The target was a regulatory LuxR family protein from Sedimentibacter, possibly a single domain of it.

Target sequence: MFDKLKKILIPDKNNSEEVDEGQITGMREPDIDSERLERVSRLTPREYQLYLLLLEGYSLRECADRLNVKYPTANTHMTSMYKKLEIKTRAELIIKYRDIRNH

Starting nanobody, numbered sequentially along the chain: QVQLQESGGGLVQPGGSLRLSCAASGSTISSYTMGWYRQAPGKQRELVAAINSNGFTIYADSVKGRFTISRDNAKNTVYLQMNSLKPEDTAVYYCTAADFRRRKQYWGQGTQVTVSS

Predicted complex (target, then binder):
């Protein structure tokens, strides 16, 4: 059904270097785990502080208080962070990013 | 183009430790996201750990608390410290480097880790 059409419609690197059966060689597109880590690398220090607090379960208002900023300022940081992480909701933040940490 | 060479694999008893190294050449890795994957015979390749340019990490659940990924950009090298090794950690371990400017991910040839009595 869709799986067969996806195989036909999804571009494949026909001229990519062949991968040895017993070894991993050559180049590939970055995987999703590397992509998520790259997105987190683009957060500013304030966006990262907010990211950690939201992942710990604080509300945005609680985050604003802990960061000593006004609520509209915290919301601006959250909106910028969500755009950089390519998410729209806090549920997506938790589902897709809770495994990424700075040590 | 980046070339990756793993080292530090070998035979170790359960409960033991190993430190894997991945030396990069051809380009500096300071801006890359680096990773370790492993593949055991008859199993799918799986992520073990990854670290981005700012030091943020992810770990597979099966290795959390036992393995630590780190990077030394001055030496153009990434490491995997493996403690409390178990027989199920036996695999070929591959180093990876992701260059997001070119959207390419490079792979090493792998190093064998065997955990057995």
């Amino acid at each position: 059904m869709f799986d067969k059409l996806k195989k036909i419609l999804i571009p494949d690197k026909n001229n990519s270097e062949e991968v040895d059966e017993g070894q991993i060689t050559g180049m590939r597109e970055p995987d999703i785990d590397s992509e998520r880590l790259e997105r987190v690398s683009r957060l500013t220090p304030r966006e990262y502080q907010l990211y950690l607090l939201l992942l710990e379960g604080y509300s945005l208002r609680e985050c604003a208080d802990r960061l000593n900023v006004k609520y509209p300022t915290a919301n601006t940081h959250m909106t910028s962070m969500y755009k950089k992480l390519e998410i729209k909701t806090r549920a997506e933040l938790i589902i897709k990013y809770r495994d990424i940490r700075n040590h | 183009q980046v070339q990756l060479q793993e080292s530090g694999g070998g035979l170790v008893q359960p409960g033991g430790s190993l430190r894997l190294s991945c030396a990069a050449s051809g380009s500096t890795i300071s801006s890359y996201t680096m990773g370790w994957y492993r593949q055991a015979p008859g199993k799918q390749r799986e992520l073990v750990a990854a670290i981005n340019s700012n030091g943020f990490t992810i770990y597979a659940d099966s290795v959390k608390g036992r393995f630590t990924i780190s990077r030394d950009n001055a030496k153009n090298t990434v490491y995997l410290q493996m403690n409390s090794l178990k027989p199920e950690d036996t695999a070929v371990y591959y180093c990876t480097a992701a260059d997001f400017r070119r959207r390419k991910q490079y792979w090493g040839q792998g190093t064998q880790v065997t955990v057995s009595s």

All structures and outcomes described here were computational predictions, and none was confirmed by experiment.

The first variant put valine in place of the nanobody's Thr33, a CDR1 residue resting against target Ser34 and Leu37. The bottom line was improved predicted binding, and Val33 was carried into the working design. Valine kept those neighbours and added target Glu38. Exchanging a hydroxyl for a methyl probably suited the nonpolar surface of Leu37.

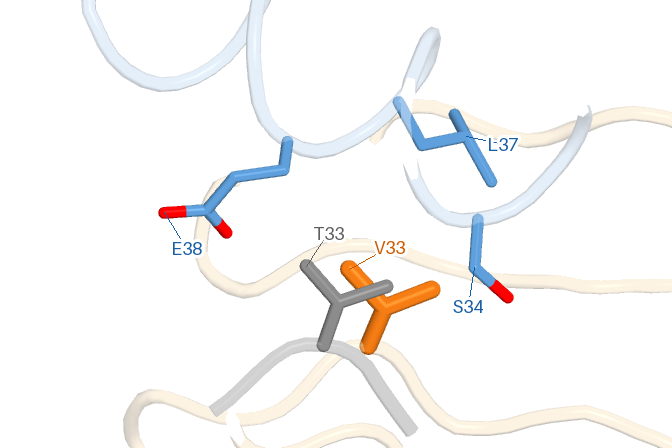
Valine in place of Thr33 near target Ser34, Leu37 and Glu38, with the old side chain gray, the new one orange and target residues blue. Only one of the repeated predictions is pictured each time, with dashes for its possible hydrogen bonds; the text goes by what most predictions agree on, which may be fewer bonds.

The next variant combined valine in place of CDR2 Ile58, which touched target Asp33, Leu37 and Ile100, with tyrosine in place of CDR3 Phe100, which lay against target Pro30, Ser34, Glu35 and Glu38. With both present, predicted binding appeared greatly diminished. Tyr100 added a hydrogen bond to the Glu35 backbone, while the shorter Val58 touched only target Asp99. Either mutation could have been responsible.

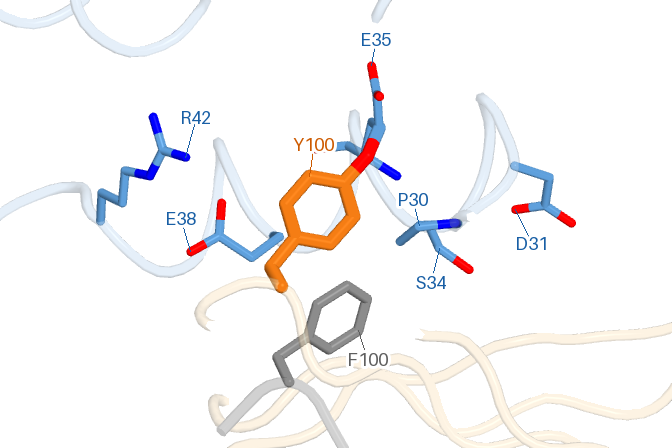
Tyrosine in place of Phe100, with target Pro30, Ser34, Glu35 and Glu38.

Proline was then tried in place of CDR2 Ala50, which only grazed target Leu37. The prediction read as a large loss in affinity. Proline pressed against Leu37, but the nanobody shifted and its Gln105 lost hydrogen bonds to target Asp31. The rigid ring may have been hard to accommodate.

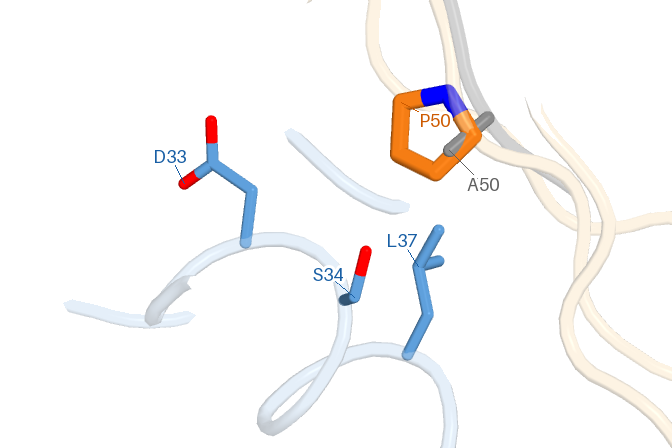
Proline in place of Ala50 near target Leu37, with the old binder laid onto the new pose.

Tyrosine in place of Phe100 was next tested alone, at the site lined by target Pro30, Ser34, Glu35 and Glu38. The result was much poorer predicted binding. In a shifted pose, tyrosine hydrogen-bonded to target Arg42 and left Pro30 and Ser34. The site seemed to prefer an unsubstituted ring, and this mutation could have explained the earlier pair's loss.

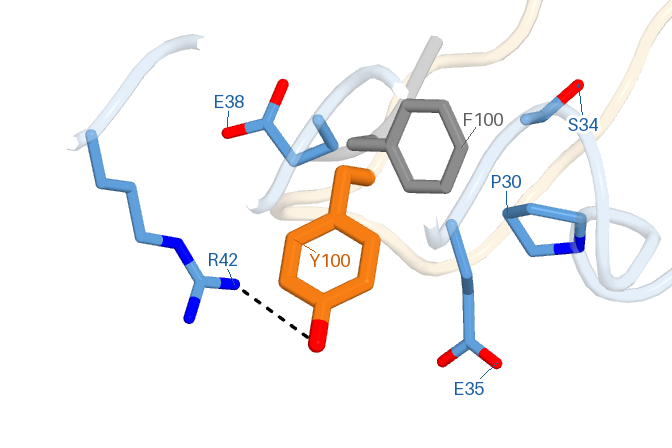
Tyrosine in place of Phe100, with target Glu35, Glu38 and Arg42.

Another variant placed leucine at both CDR2 Phe56, which nestled among target Val40, Tyr48, Ile100, Arg101 and Asn102, and CDR3 Arg103, which formed a salt bridge with target Glu35. Modelled binding appeared sharply diminished. The pose moved, Leu56 lost Val40 and Arg101, and Leu103 could not pair with Glu35. The costs of removing the ring and the charge could not be separated.

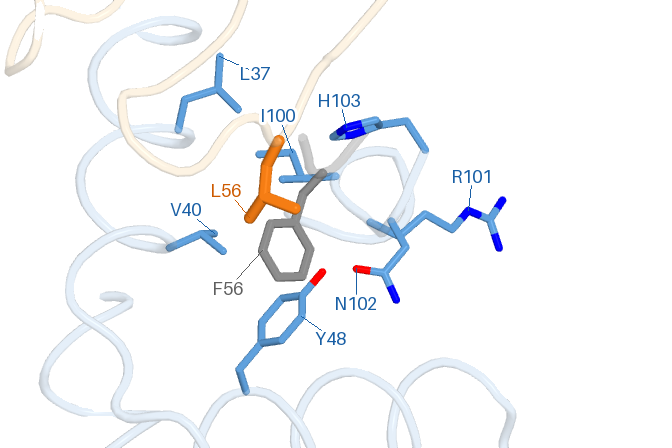
Leucine in place of Phe56, with target Val40, Tyr48, Ile100 and Asn102.

Tyrosine was then put in place of CDR3 Gln105, which touched target Pro30, hydrogen-bonded to Asp31 and paired its backbone with that of Arg28. The computed reading was a large drop in affinity. The nanobody shifted, leaving tyrosine just brushing target Glu17 and Arg28. The slender amide had probably anchored this target loop in a way the bulky ring could not.

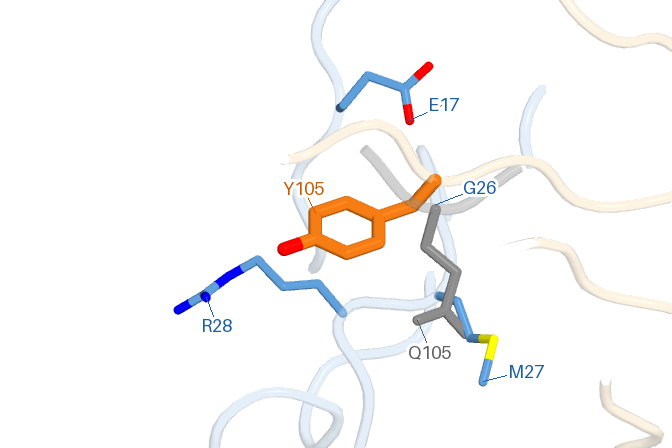
Tyrosine in place of Gln105 near target Glu17 and Arg28, with the old binder laid onto the new pose.

The following variant paired tyrosine in place of Phe56, beside target Val40 and Tyr48, with serine in place of CDR2 Thr57, which hydrogen-bonded to target His103 and the Arg101 backbone. On balance, predicted binding was unaffected, and neither mutation was kept. The Ile100 contact and His103 bond disappeared, but the surviving ring and backbone pairing apparently sufficed.

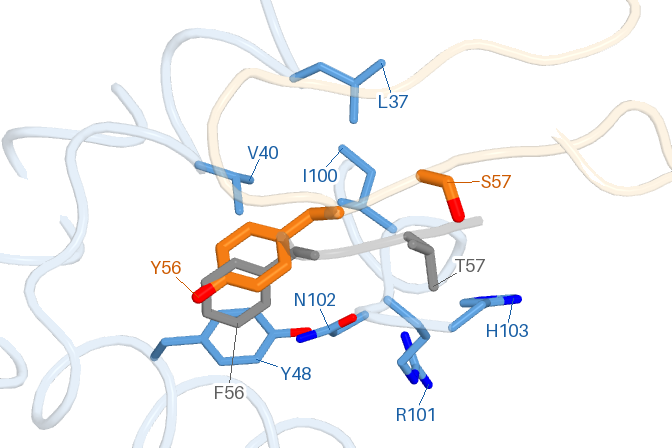
Tyrosine in place of Phe56 and serine in place of Thr57, with target Val40, Tyr48, Arg101 and His103.

Histidine was next tried in place of Phe56, whose neighbours included target Val40, Tyr48 and Ile100. Modelled binding appeared unchanged, and phenylalanine stayed. Histidine retained target Val40, Tyr48 and Asn102 while losing Ile100 and Arg101, suggesting that a flat ring mattered more than its exact reach.

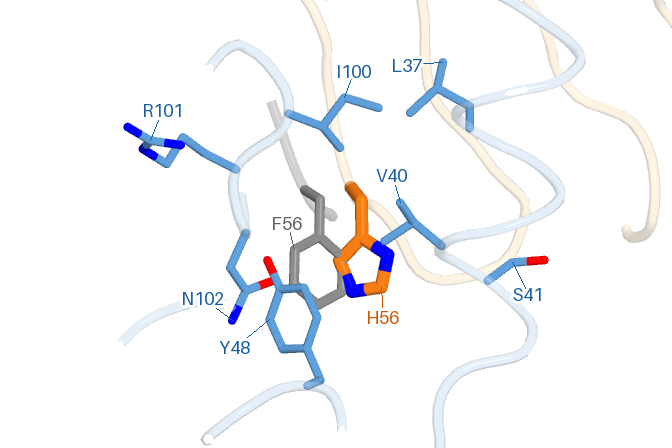
Histidine in place of Phe56, with target Val40, Tyr48 and Asn102.

Proline in place of Phe100 removed the ring lying between target Pro30 and Glu38. The prediction pointed to a severe loss in affinity. No reliable binding arrangement emerged, perhaps because proline both vacated the site and constrained CDR3.

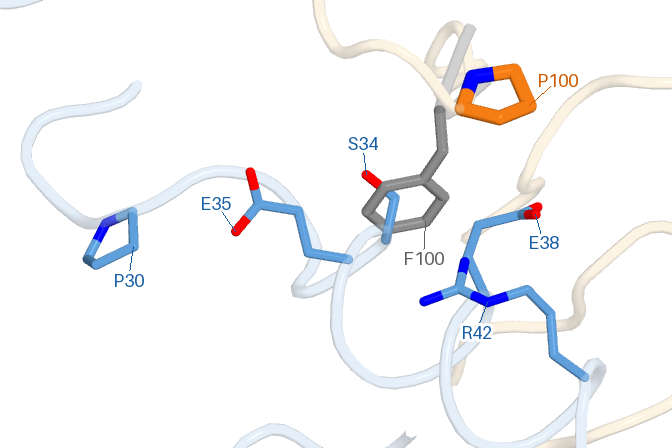
Proline in place of Phe100, with target Pro30, Ser34, Glu35 and Glu38.

Lysine was then put in place of Ile58, which touched target Asp33, Leu37 and Ile100. The outcome was improved predicted binding, and Lys58 joined the working design. Lysine gave up Leu37 but kept Ile100, reached target Asp99 and formed a salt bridge with Asp33. Framework Lys64 also paired with that Asp99. A long, positive side chain probably suited this acidic patch.

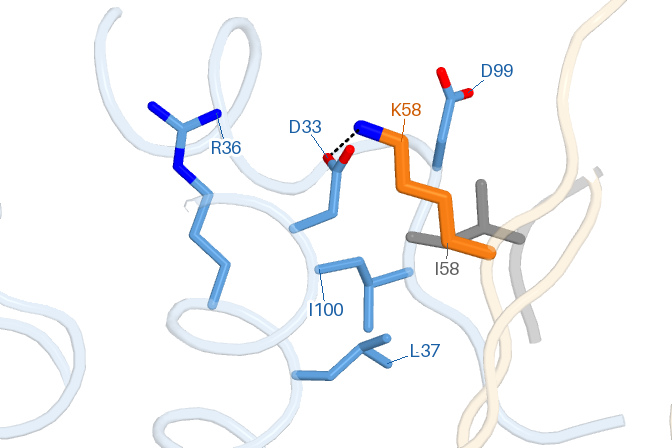
Lysine in place of Ile58, with target Asp33, Asp99 and Ile100.

The next variant had phenylalanine in place of CDR2 Tyr59, which scarcely met target His103. Computed binding appeared unaffected, so tyrosine remained. Phenylalanine made no consistent target contact, and the hydroxyl had presumably contributed little.

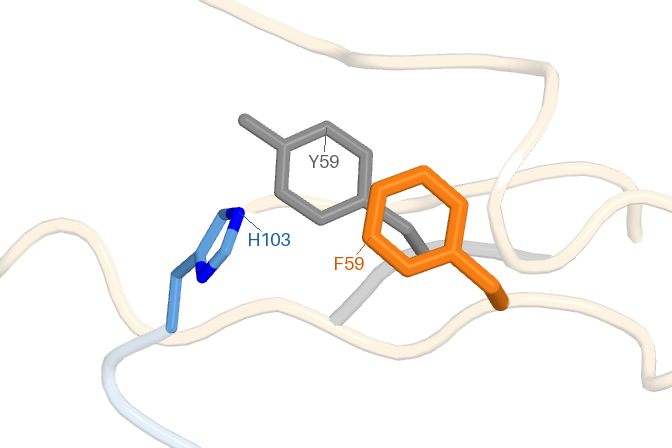
Phenylalanine in place of Tyr59, with target His103.

Lysine in place of Phe56 replaced the ring bordered by target Val40, Tyr48, Ile100 and Arg101. The model indicated a large loss in affinity and gave no dependable pose. A flexible, charged chain was probably a poor match for a largely nonpolar site beside an arginine.

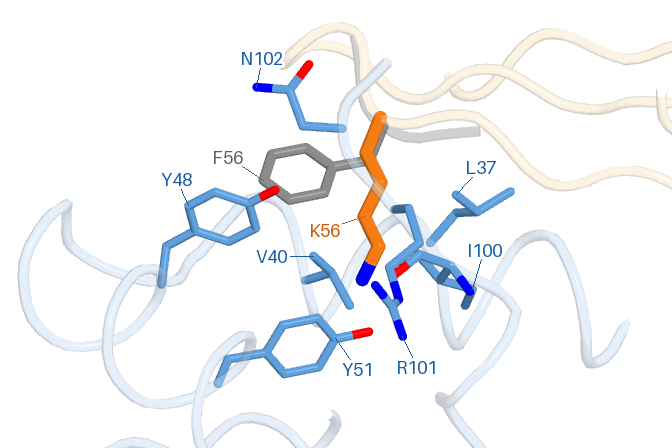
Lysine in place of Phe56 near target Val40, Tyr48 and Arg101, with the variant laid onto the earlier design's pose.

Aspartate in place of CDR2 Asn52, which touched target Leu37 and hydrogen-bonded to its backbone, was combined with serine in place of Thr57, the partner of target Arg101 and His103. The net result was far poorer predicted binding. The complex could not be modelled with confidence. Since Ser57 had been tolerated before, suspicion fell on aspartate, which lacks the amide hydrogen-bond donor, although it was never tested alone.

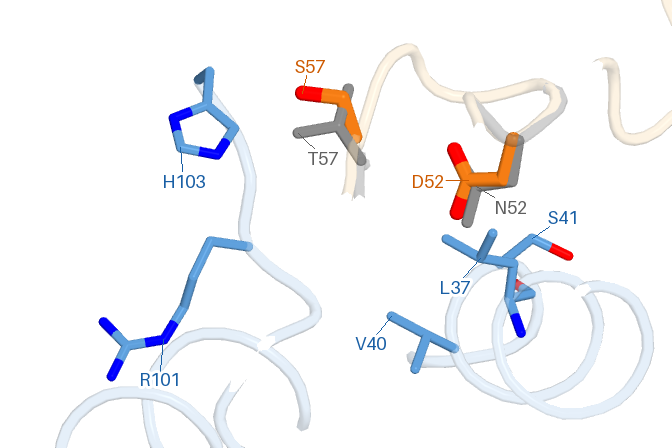
Aspartate in place of Asn52 and serine in place of Thr57 near target Leu37, Arg101 and His103, with the variant laid onto the earlier design's pose.

Aspartate was then tried in place of CDR1 Ser31, which lay at the fringe of target Glu38. Predicted binding appeared unaltered, and serine was retained. Aspartate remained just as peripheral, probably too distant for charge repulsion to matter.

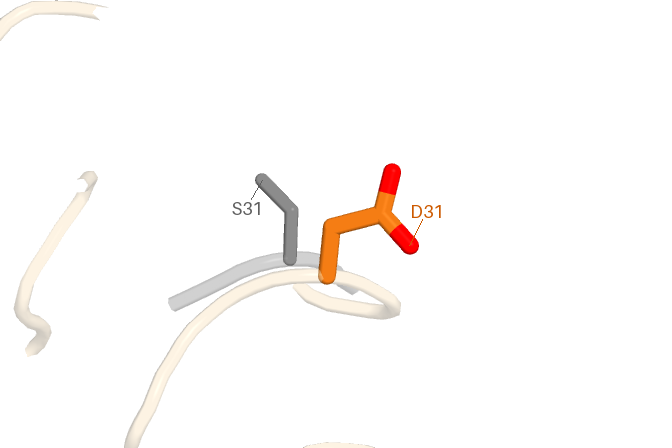
Aspartate in place of Ser31, with no target residue close enough to be drawn.

Serine in place of Thr57, which bonded to target Arg101 and His103, was next paired with serine in place of CDR3 Ala98, which skimmed target Pro30 and Ser34. The prediction read as a gain in affinity, and both mutations entered the working design. Ser57 added a backbone hydrogen bond to His103, and Ser98 settled against Pro30. The nanobody's Asn54 also engaged target Tyr48, and its Phe56 reached target Tyr51. A closer overall fit was plausible, but neither mutation could be credited alone.

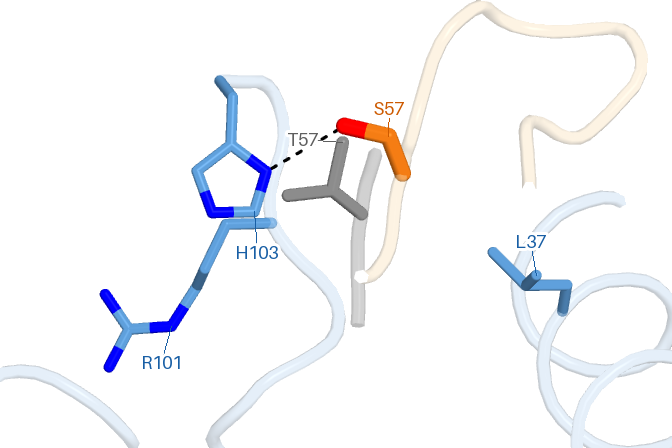
Serine in place of Thr57, with target Leu37, Arg101 and His103.

Glutamine was put in place of Lys58, which touched target Asp99 and Ile100 and formed a salt bridge with Asp33. The bottom line was much poorer predicted binding. The pose shifted and glutamine kept only Ile100, supporting the inference that the positive charge had mattered.

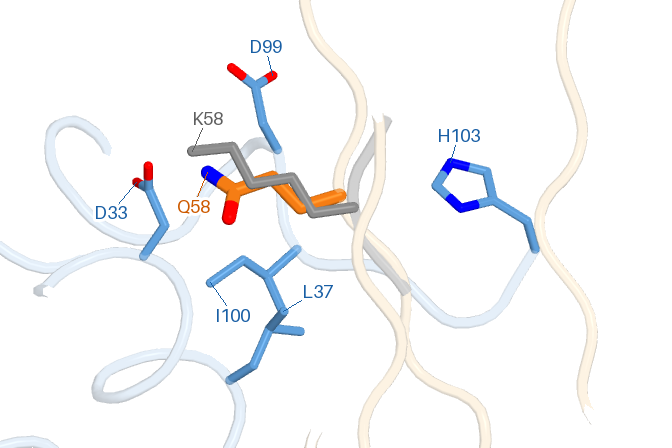
Glutamine in place of Lys58, with target Asp33, Asp99 and Ile100.

Tyrosine was tried in place of Ala50, which sat just at the edge of target Leu37. Modelled binding appeared strongly diminished. Tyrosine contacted Leu37, but the nanobody moved and its framework Tyr37 lost a hydrogen bond to target Asp31. As with proline, a larger residue seemed to disturb the surrounding fit.

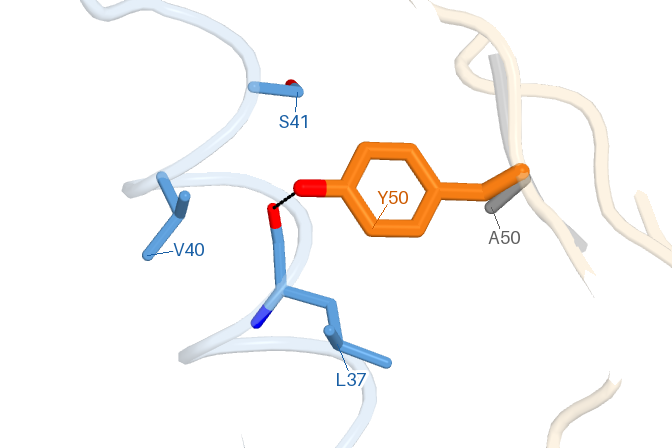
Tyrosine in place of Ala50 near target Leu37, with the old binder laid onto the new pose.

The best design overall carried Val33, Ser57, Lys58 and Ser98. Its interface was modelled with confidence, and its predicted binding was far better than that of the starting nanobody.

Final sequence: QVQLQESGGGLVQPGGSLRLSCAASGSTISSYVMGWYRQAPGKQRELVAAINSNGFSKYADSVKGRFTISRDNAKNTVYLQMNSLKPEDTAVYYCTASDFRRRKQYWGQGTQVTVSS

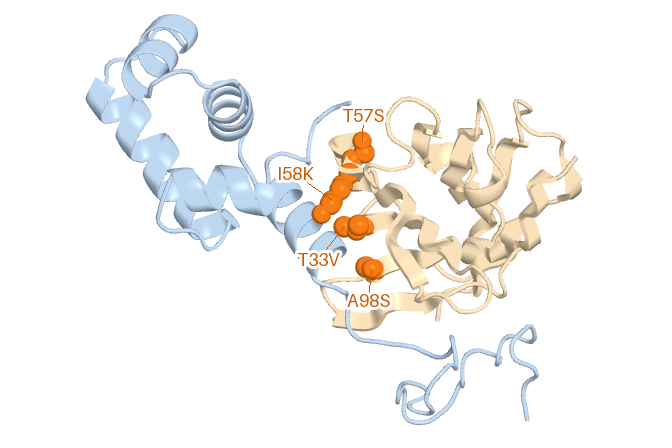
The final complex, with the target pale blue, the binder pale orange and side chains differing from the start as orange spheres.

Taken together, the predictions favored a binder with valine at 33 against target Leu37, an aromatic ring at 56 beside target Val40 and Tyr48, and lysine at 58 facing target Asp33 and Asp99. In CDR3, they favored phenylalanine at 100 between target Pro30 and Glu38, and glutamine at 105 bonding to target Arg28 and Asp31. Serines at 57 and 98 were favored as a pair. Keeping the binder's Asn52 against target Leu37 and its Arg103 against target Glu35 also seemed prudent, although each was changed only alongside another mutation. Binder positions 31 and 59 tolerated the substitutions tried. The predictions argued against enlarging Ala50, placing lysine at 56, removing the charge of Lys58, or putting tyrosine or proline at 100 or tyrosine at 105.